# Designing a minibinder for a charged surface of a Campylobacterota protein

The site poses a problem of mixed chemistry. Acidic side chains and an arginine lie alongside aliphatic residues and a loop with accessible backbone, so a binder has to cover nonpolar surface while compensating the polar groups it takes out of water. The target is a dinitrogenase iron-molybdenum cofactor biosynthesis domain-containing protein from Campylobacterota. All structures and binding outcomes here are model predictions, and experiments might show otherwise.

Target sequence: MIIVFPTTKDEGLGAKRGAHFGKANYYTVITVEDSVVKDVAIHKNPGHVTGACSDAVNNIQSLGADVLIVGGIGGEPLKKFLAIGIDVYFDDKNEILEDSLRAFLAGNVAKINPNHTCSHK

Starting 70-residue minibinder: NPPTDAELKREFHRLSAVQANHATDGQLAQARALLYRAGDGKMSWRRAVELHRPLLAQVKRDAERRRRAQ

In silico complex, binder last:
Amino acid sequence: MIIVFPTTKDEGLGAKRGAHFGKANYYTVITVEDSVVKDVAIHKNPGHVTGACSDAVNNIQSLGADVLIVGGIGGEPLKKFLAIGIDVYFDDKNEILEDSLRAFLAGNVAKINPNHTCSHK
Amino acid sequence: NPPTDAELKREFHRLSAVQANHATDGQLAQARALLYRAGDGKMSWRRAVELHRPLLAQVKRDAERRRRAQ
Repeated sequence: MIIVFPTTKDEGLGAKRGAHFGKANYYTVITVEDSVVKDVAIHKNPGHVTGACSDAVNNIQSLGADVLIVGGIGGEPLKKFLAIGIDVYFDDKNEILEDSLRAFLAGNVAKINPNHTCSHK
Repeated sequence: NPPTDAELKREFHRLSAVQANHATDGQLAQARALLYRAGDGKMSWRRAVELHRPLLAQVKRDAERRRRAQ
């Protein structure tokens, strides 16, 4: 499983998470197998200057992402991610990547669904 | 030729990835302190890696003791 975090710096697992997935300076890519961290790779975001949503979706897809963890996302990019098989999770509680990753692996980070209109969450 | 800062930073992150599978929350804080000091220029990446290696070795020993005590 490949998990992508938008991050502010080239600081690996200790990096602070970025506010916007398209404008973050880096994407930090975590490879996990059977809840075991196998790899940490850090990529500069080529679109961080423009922040264009279509470029960001393509760039994250090119990293091989299965999962994207964000602090916020608009409905249009969310639908694009889901259409290409990338699940999007929302975490506004953990500033540091590694804390968000541990929370995600523990099942404590909620998946975003664009058509979830009937439940209060 | 000595390793570059880029090579040392990559080695630091490799050590941290291994650590992530074994560390307690308190042990993560120690590695983060090294990371942030080196990133802020308050410590060289060479020194940060040199300090991380024994930290990771201790983390692995502690994790092994926990498994054997189960």

On the binder's first helix, Lys9 forms a salt bridge with target Asp10, His13 lies against target Glu11, Gly12 and Ile42, and Asn21 hydrogen-bonds to the backbone of target Val37. Target Arg102 meets the backbone of binder Ala20 and Ala23 and pairs with Asp25 in the binder's connecting loop. On the second helix, Arg32 bridges to target Glu98 and Asp99, while Leu35 and Tyr36 cover target Glu11 and Gly14. This design begins as the current lead, and every replacement is in the binder.

## 1. Leu35→Tyr

Leu35→Tyr yields a much looser predicted binder. The leucine rests on target Glu11 and Gly14, whereas the mutant has no reliable pose. A phenol ring may be too large so near the target backbone.

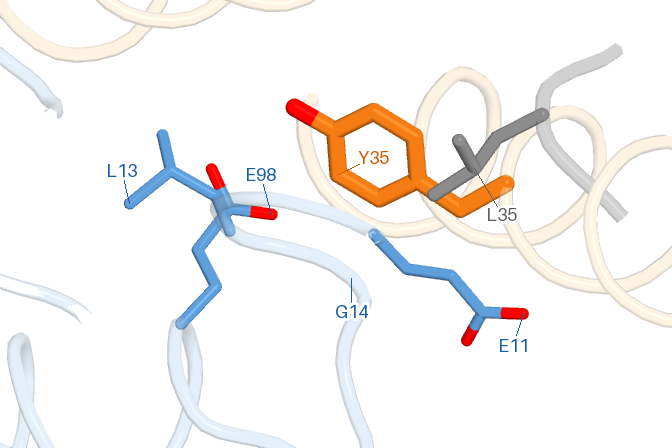
Leu35→Tyr near target Glu11, Leu13, Gly14 and Glu98, with the old side chain gray, the new one orange and target residues blue. In every panel, a dashed line is a polar contact in that particular model; the text follows the consensus of the predictions, so the two can differ.

## 2. His13→Asn + Tyr36→Glu

Applied to the current lead, His13→Asn + Tyr36→Glu strongly disfavors predicted binding. Both original rings touch target Glu11, and Tyr36 also hydrogen-bonds to the backbone of target Gly14. Without them the binder cannot be placed with confidence. Lost packing or an added acid near Glu11 could be responsible.

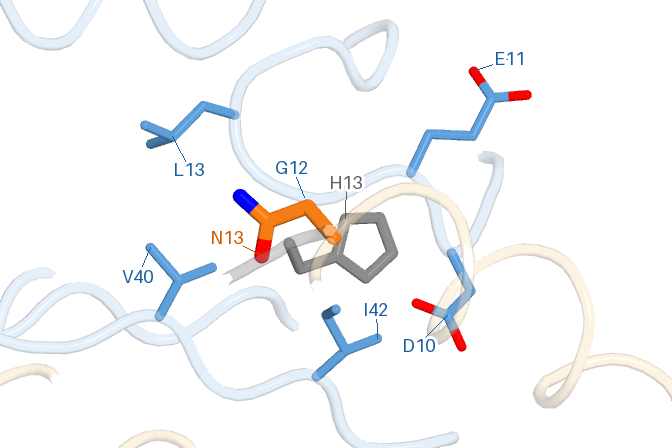
His13→Asn among target Asp10, Glu11, Gly12 and Ile42.

## 3. Leu28→Gln

With Leu28→Gln in place, the binder is predicted to roughly match the current lead. Glutamine keeps this second-helix position against target Glu98 and Arg102 and adds hydrogen bonds to both. These may only repay the cost of desolvating the amide. Leucine stays.

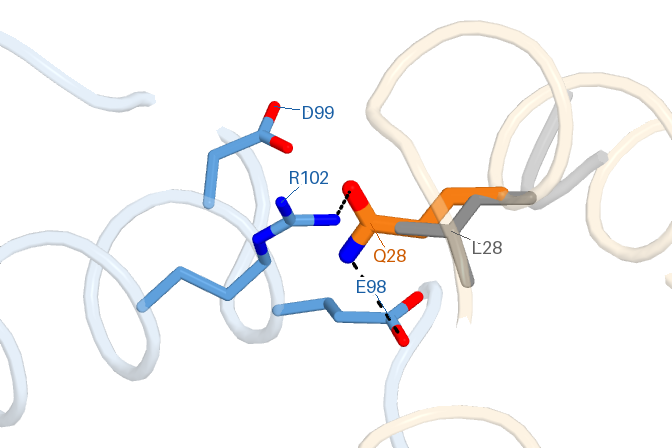
Leu28→Gln beside target Glu98, Asp99 and Arg102.

## 4. His13→Gln

Computed affinity after His13→Gln stands far below that of the current lead. No convincing pose remains, even with Tyr36 retained. A flexible amide apparently cannot stand in for the flat imidazole against target Glu11, Gly12 and Ile42.

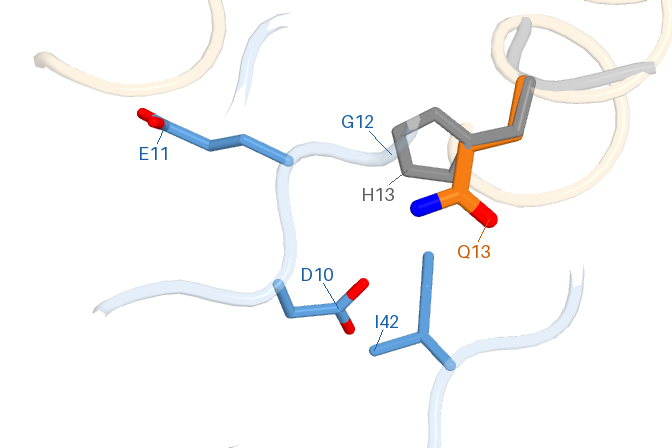
His13→Gln, laid onto the earlier design's pose, with target Asp10, Glu11, Gly12 and Ile42.

## 5. Ser16→Ile

Introducing Ser16→Ile is expected to lower binding sharply. The serine, on the first helix, only grazes target Leu13, and the mutant's placement is uncertain. A nearby leucine might seem to invite a hydrophobic partner, but there may be no room for a β-branched one.

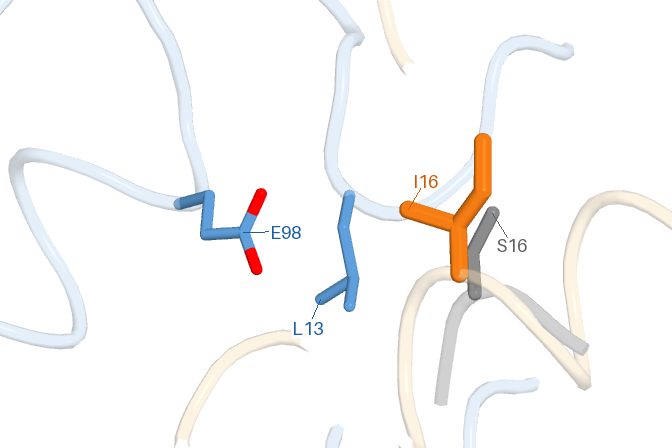
Ser16→Ile, superimposed on the earlier design's pose, with target Leu13 and Glu98.

## 6. Thr24→Ile

Thr24→Ile versus the current lead gives a large predicted advantage to the mutant, which becomes the new lead. This loop threonine has no steady target contact, and isoleucine merely brushes target Arg102. Elsewhere, binder Lys9 gains a hydrogen bond to the backbone of target Asp10, while binder His13 and Leu28 lose their packing with target Ile42 and Arg102, respectively. These shifts do not explain so large a gain; an effect on loop conformation is possible.

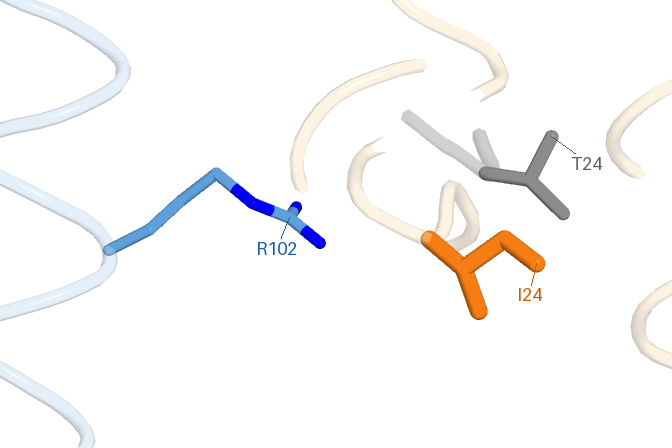
Thr24→Ile near target Arg102.

## 7. Gly39→Glu

Gly39→Glu, applied to the Ile24 lead, yields a far looser binder in the prediction. Glycine makes no steady contact from this part of the second helix. Glutamate reaches target Glu11, bringing like charges together, and repulsion is the likely cost. Binder Tyr36 also loses its packing against Glu11, and binder Arg32 against target Ile96, although binder Leu28 regains target Arg102.

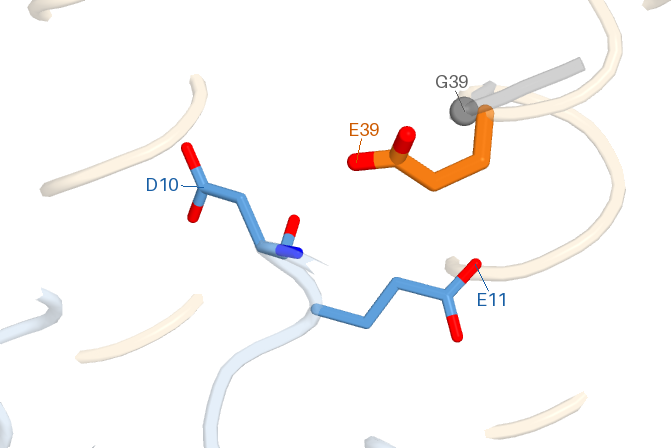
Gly39→Glu with target Asp10 and Glu11.

## 8. Asp25→Gln + Gly39→Glu

In the current lead, Asp25→Gln + Gly39→Glu heavily disfavors modelled binding. The loop's salt bridge to target Arg102 gives way to glancing contacts with that residue and target Asp99, while binder Glu39 again approaches target Glu11. Both changes look costly, but this mutant cannot apportion the loss.

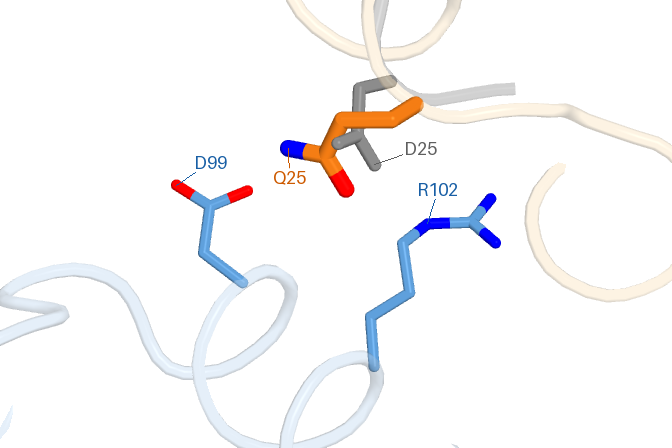
Asp25→Gln with target Asp99 and Arg102.

## 9. Asp25→Gln

With Asp25→Gln alone, the binder is predicted to fall far short of the current lead. Glutamine hydrogen-bonds to target Asp99 but gives up the salt bridge to target Arg102. In this setting, a neutral hydrogen bond seems a poor exchange for the ion pair.

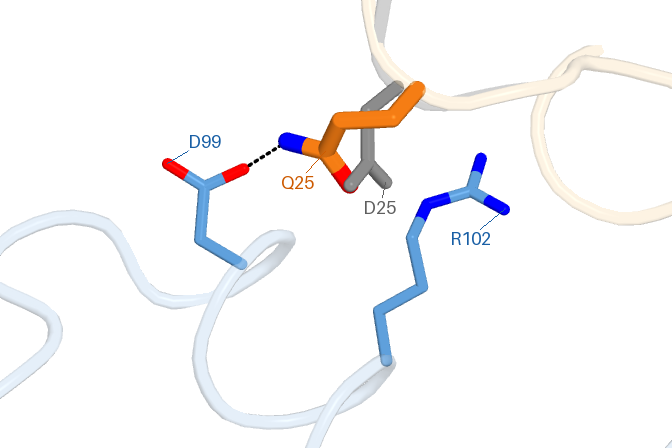
The single replacement Asp25→Gln beside target Asp99 and Arg102.

## 10. Gly39→Glu + Asp40→Glu

Predicted affinity after Gly39→Glu + Asp40→Glu stands far below the current lead's. Neither acid at binder position 40 makes lasting contact, while Glu39 once more sits against target Glu11. Since Gly39→Glu is already very damaging alone, it probably accounts for the result.

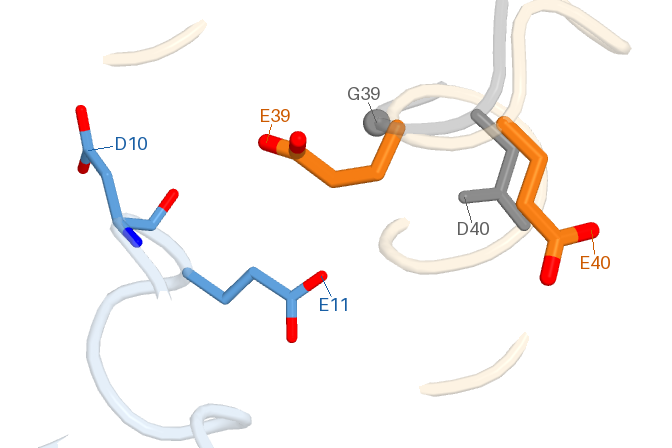
Gly39→Glu + Asp40→Glu with target Asp10 and Glu11.

## 11. His13→Tyr + Tyr36→Glu

Introducing His13→Tyr + Tyr36→Glu is expected to lower binding greatly. In the lead, both residues lean on target Glu11, and Tyr36 both covers and hydrogen-bonds to target Gly14. The mutant has no dependable pose. Keeping a ring at position 13 thus fails to rescue a Glu36 design, though neither replacement is tested alone.

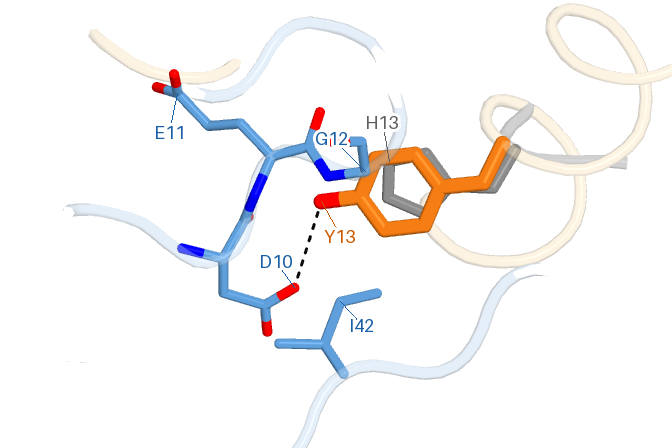
His13→Tyr near target Asp10, Glu11, Gly12 and Ile42.

## 12. Ile24→Glu

Comparing Ile24→Glu with the current lead, the predicted advantage goes to the lead. Either side chain only skims target Arg102, and glutamate forms no salt bridge despite its complementary charge. The contacts leave the loss unexplained, though it fits a preference for a nonpolar residue at this loop position.

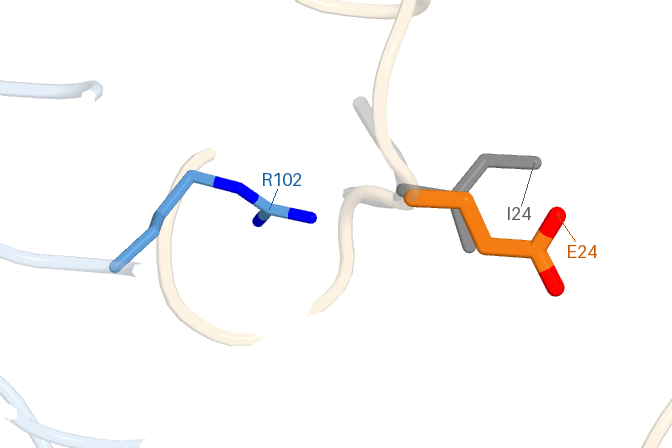
Ile24→Glu near target Arg102.

## 13. Ala20→Leu + Asn21→Ser

Ala20→Leu + Asn21→Ser yields a looser predicted binder. Where alanine makes only light contacts, leucine settles against target Leu101 and Arg102. Binder Ala17 and Arg32 also gain packing, with target Val37 and Glu98 respectively. Serine, however, loses asparagine's hydrogen bond to the Val37 backbone and its close fit against target Val36 and Val37. That loss may outweigh the gains, but the replacements are not separated.

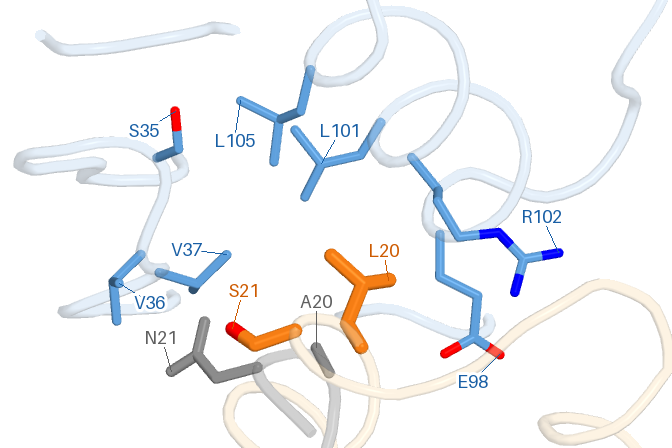
Ala20→Leu + Asn21→Ser with target Val36, Val37, Leu101 and Arg102.

## 14. Lys9→Tyr

Applied to the current lead, Lys9→Tyr strongly disfavors computed binding. Lysine holds target Asp10 through a salt bridge, packing and a hydrogen bond to its backbone. With tyrosine the docking becomes uncertain, plausibly because a rigid, neutral ring cannot supply the charge that suits this acidic loop.

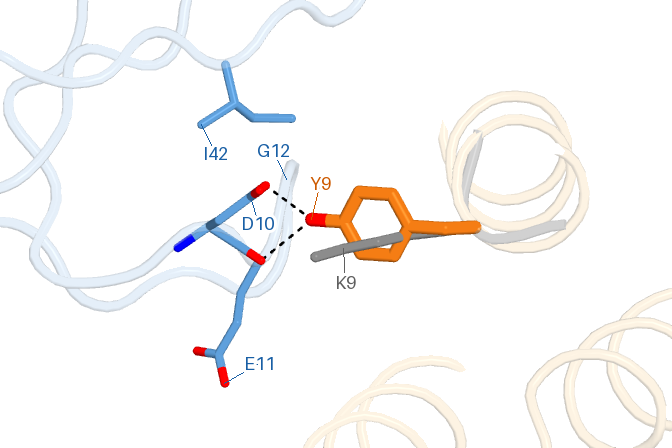
Lys9→Tyr with target Asp10, Glu11, Gly12 and Ile42.

## 15. Ala20→Phe + Asp25→Gln

With Ala20→Phe + Asp25→Gln in place, the binder is predicted to outbind the current lead, and both replacements are carried forward. Alanine scarcely reaches the target's side chains, whereas phenylalanine nestles among target Leu13, Val37, Glu98, Leu101, Arg102 and Leu105, with its backbone hydrogen-bonded to Arg102. Binder Gln25 trades the salt bridge for packing against Arg102 and a hydrogen bond to target Asp99. Binder Arg32 loses its bridge to Asp99 and gains contact with target Gly14.

Because Asp25→Gln alone is strongly unfavorable in the same lead, the gain points to Phe20, probably through burial of its ring in a largely hydrophobic patch.

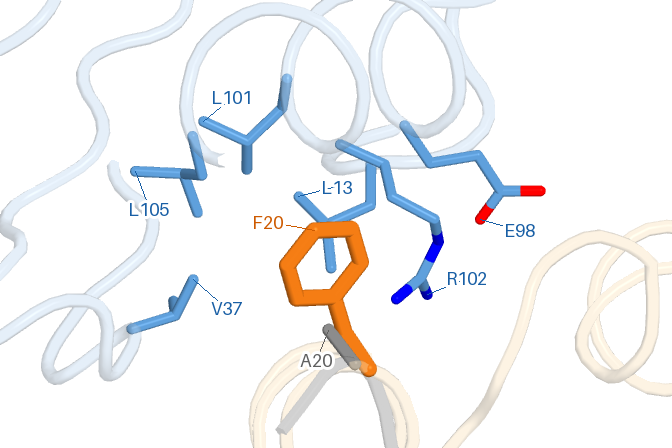
Ala20→Phe among target Leu13, Val37, Glu98, Leu101, Arg102 and Leu105.

## 16. Ser16→Ala + Ile24→Val

Modelled affinity after Ser16→Ala + Ile24→Val is about level with that of the current lead, which is kept. The faint contacts with target Leu13 and Arg102 persist. Unless opposing effects cancel, it seems enough that position 16 stays small and position 24 stays aliphatic.

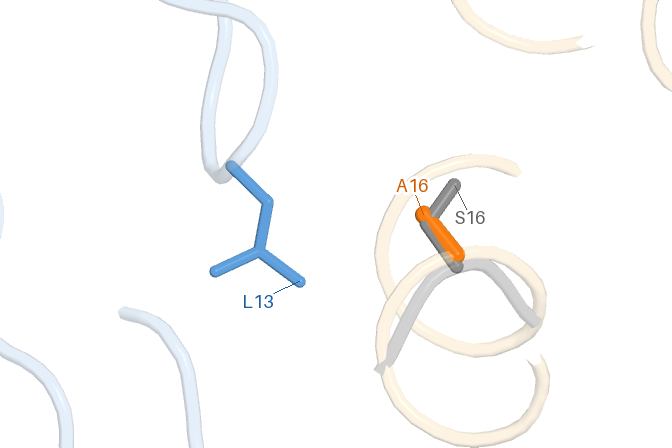
Ser16→Ala beside target Leu13.

## 17. Gln19→Phe

Introducing Gln19→Phe is predicted to leave binding essentially intact, and it is not adopted. Neither side chain engages the target steadily from this first-helix position, although binder Arg32 recovers its salt bridge to target Asp99. Unlike its neighbor at position 20, this ring apparently has no target surface to cover.

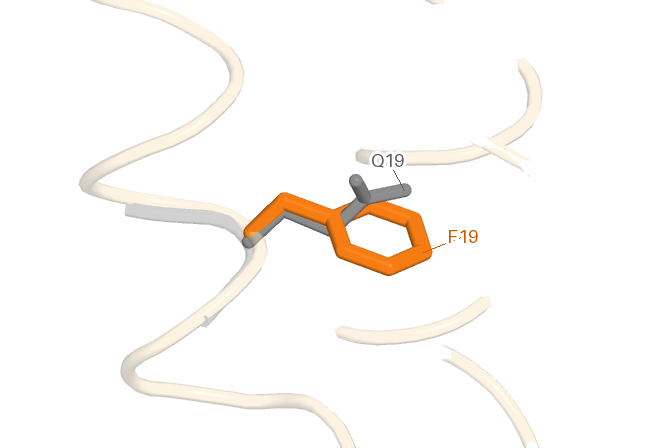
Gln19→Phe, with no target residue close enough to be drawn.

## The resulting design

The best design overall carries Ala20→Phe + Thr24→Ile + Asp25→Gln. It is predicted to bind far better than the starting design, with a confidently modelled interface.

Final sequence: NPPTDAELKREFHRLSAVQFNHAIQGQLAQARALLYRAGDGKMSWRRAVELHRPLLAQVKRDAERRRRAQ

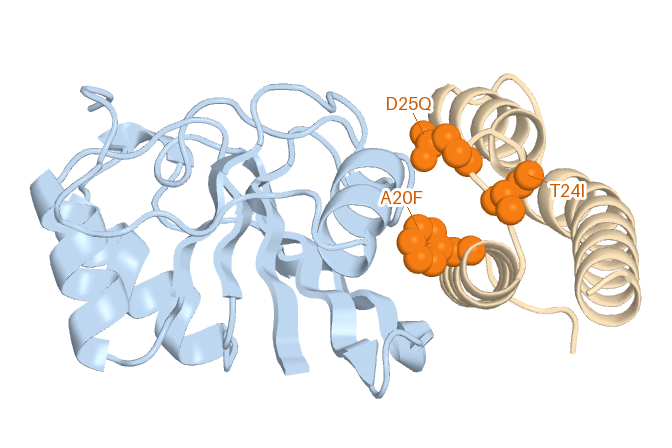
The whole final complex, with the target pale blue, the binder pale orange and the replaced side chains Phe20, Ile24 and Gln25 as orange spheres.

## What this target wants from a binder

Along the target loop from Asp10 to Gly14, the predictions favor a positive charge at binder position 9 and close packing from His13, Leu35 and Tyr36, although Tyr36 is only replaced in pairs. They favor a large aromatic residue at position 20, against target Leu13, Val37, Leu101 and Leu105, probably supported by binder Asn21 bonding to the strand backbone.

Around target Glu98 and Arg102, the modelled interface uses the charge of binder Arg32, the backbone of Ala23, and either leucine or glutamine at position 28. Position 24 does best with isoleucine or, apparently, valine. Gln25 is carried along without evidence of benefit: aspartate is much preferred alongside Ala20 and remains untested with Phe20.

The predictions argue against an acid at binder position 39 facing target Glu11, added bulk at positions 16 and 35, and giving up Lys9 or His13. An aromatic ring that misses the target, as at position 19, brings no predicted gain.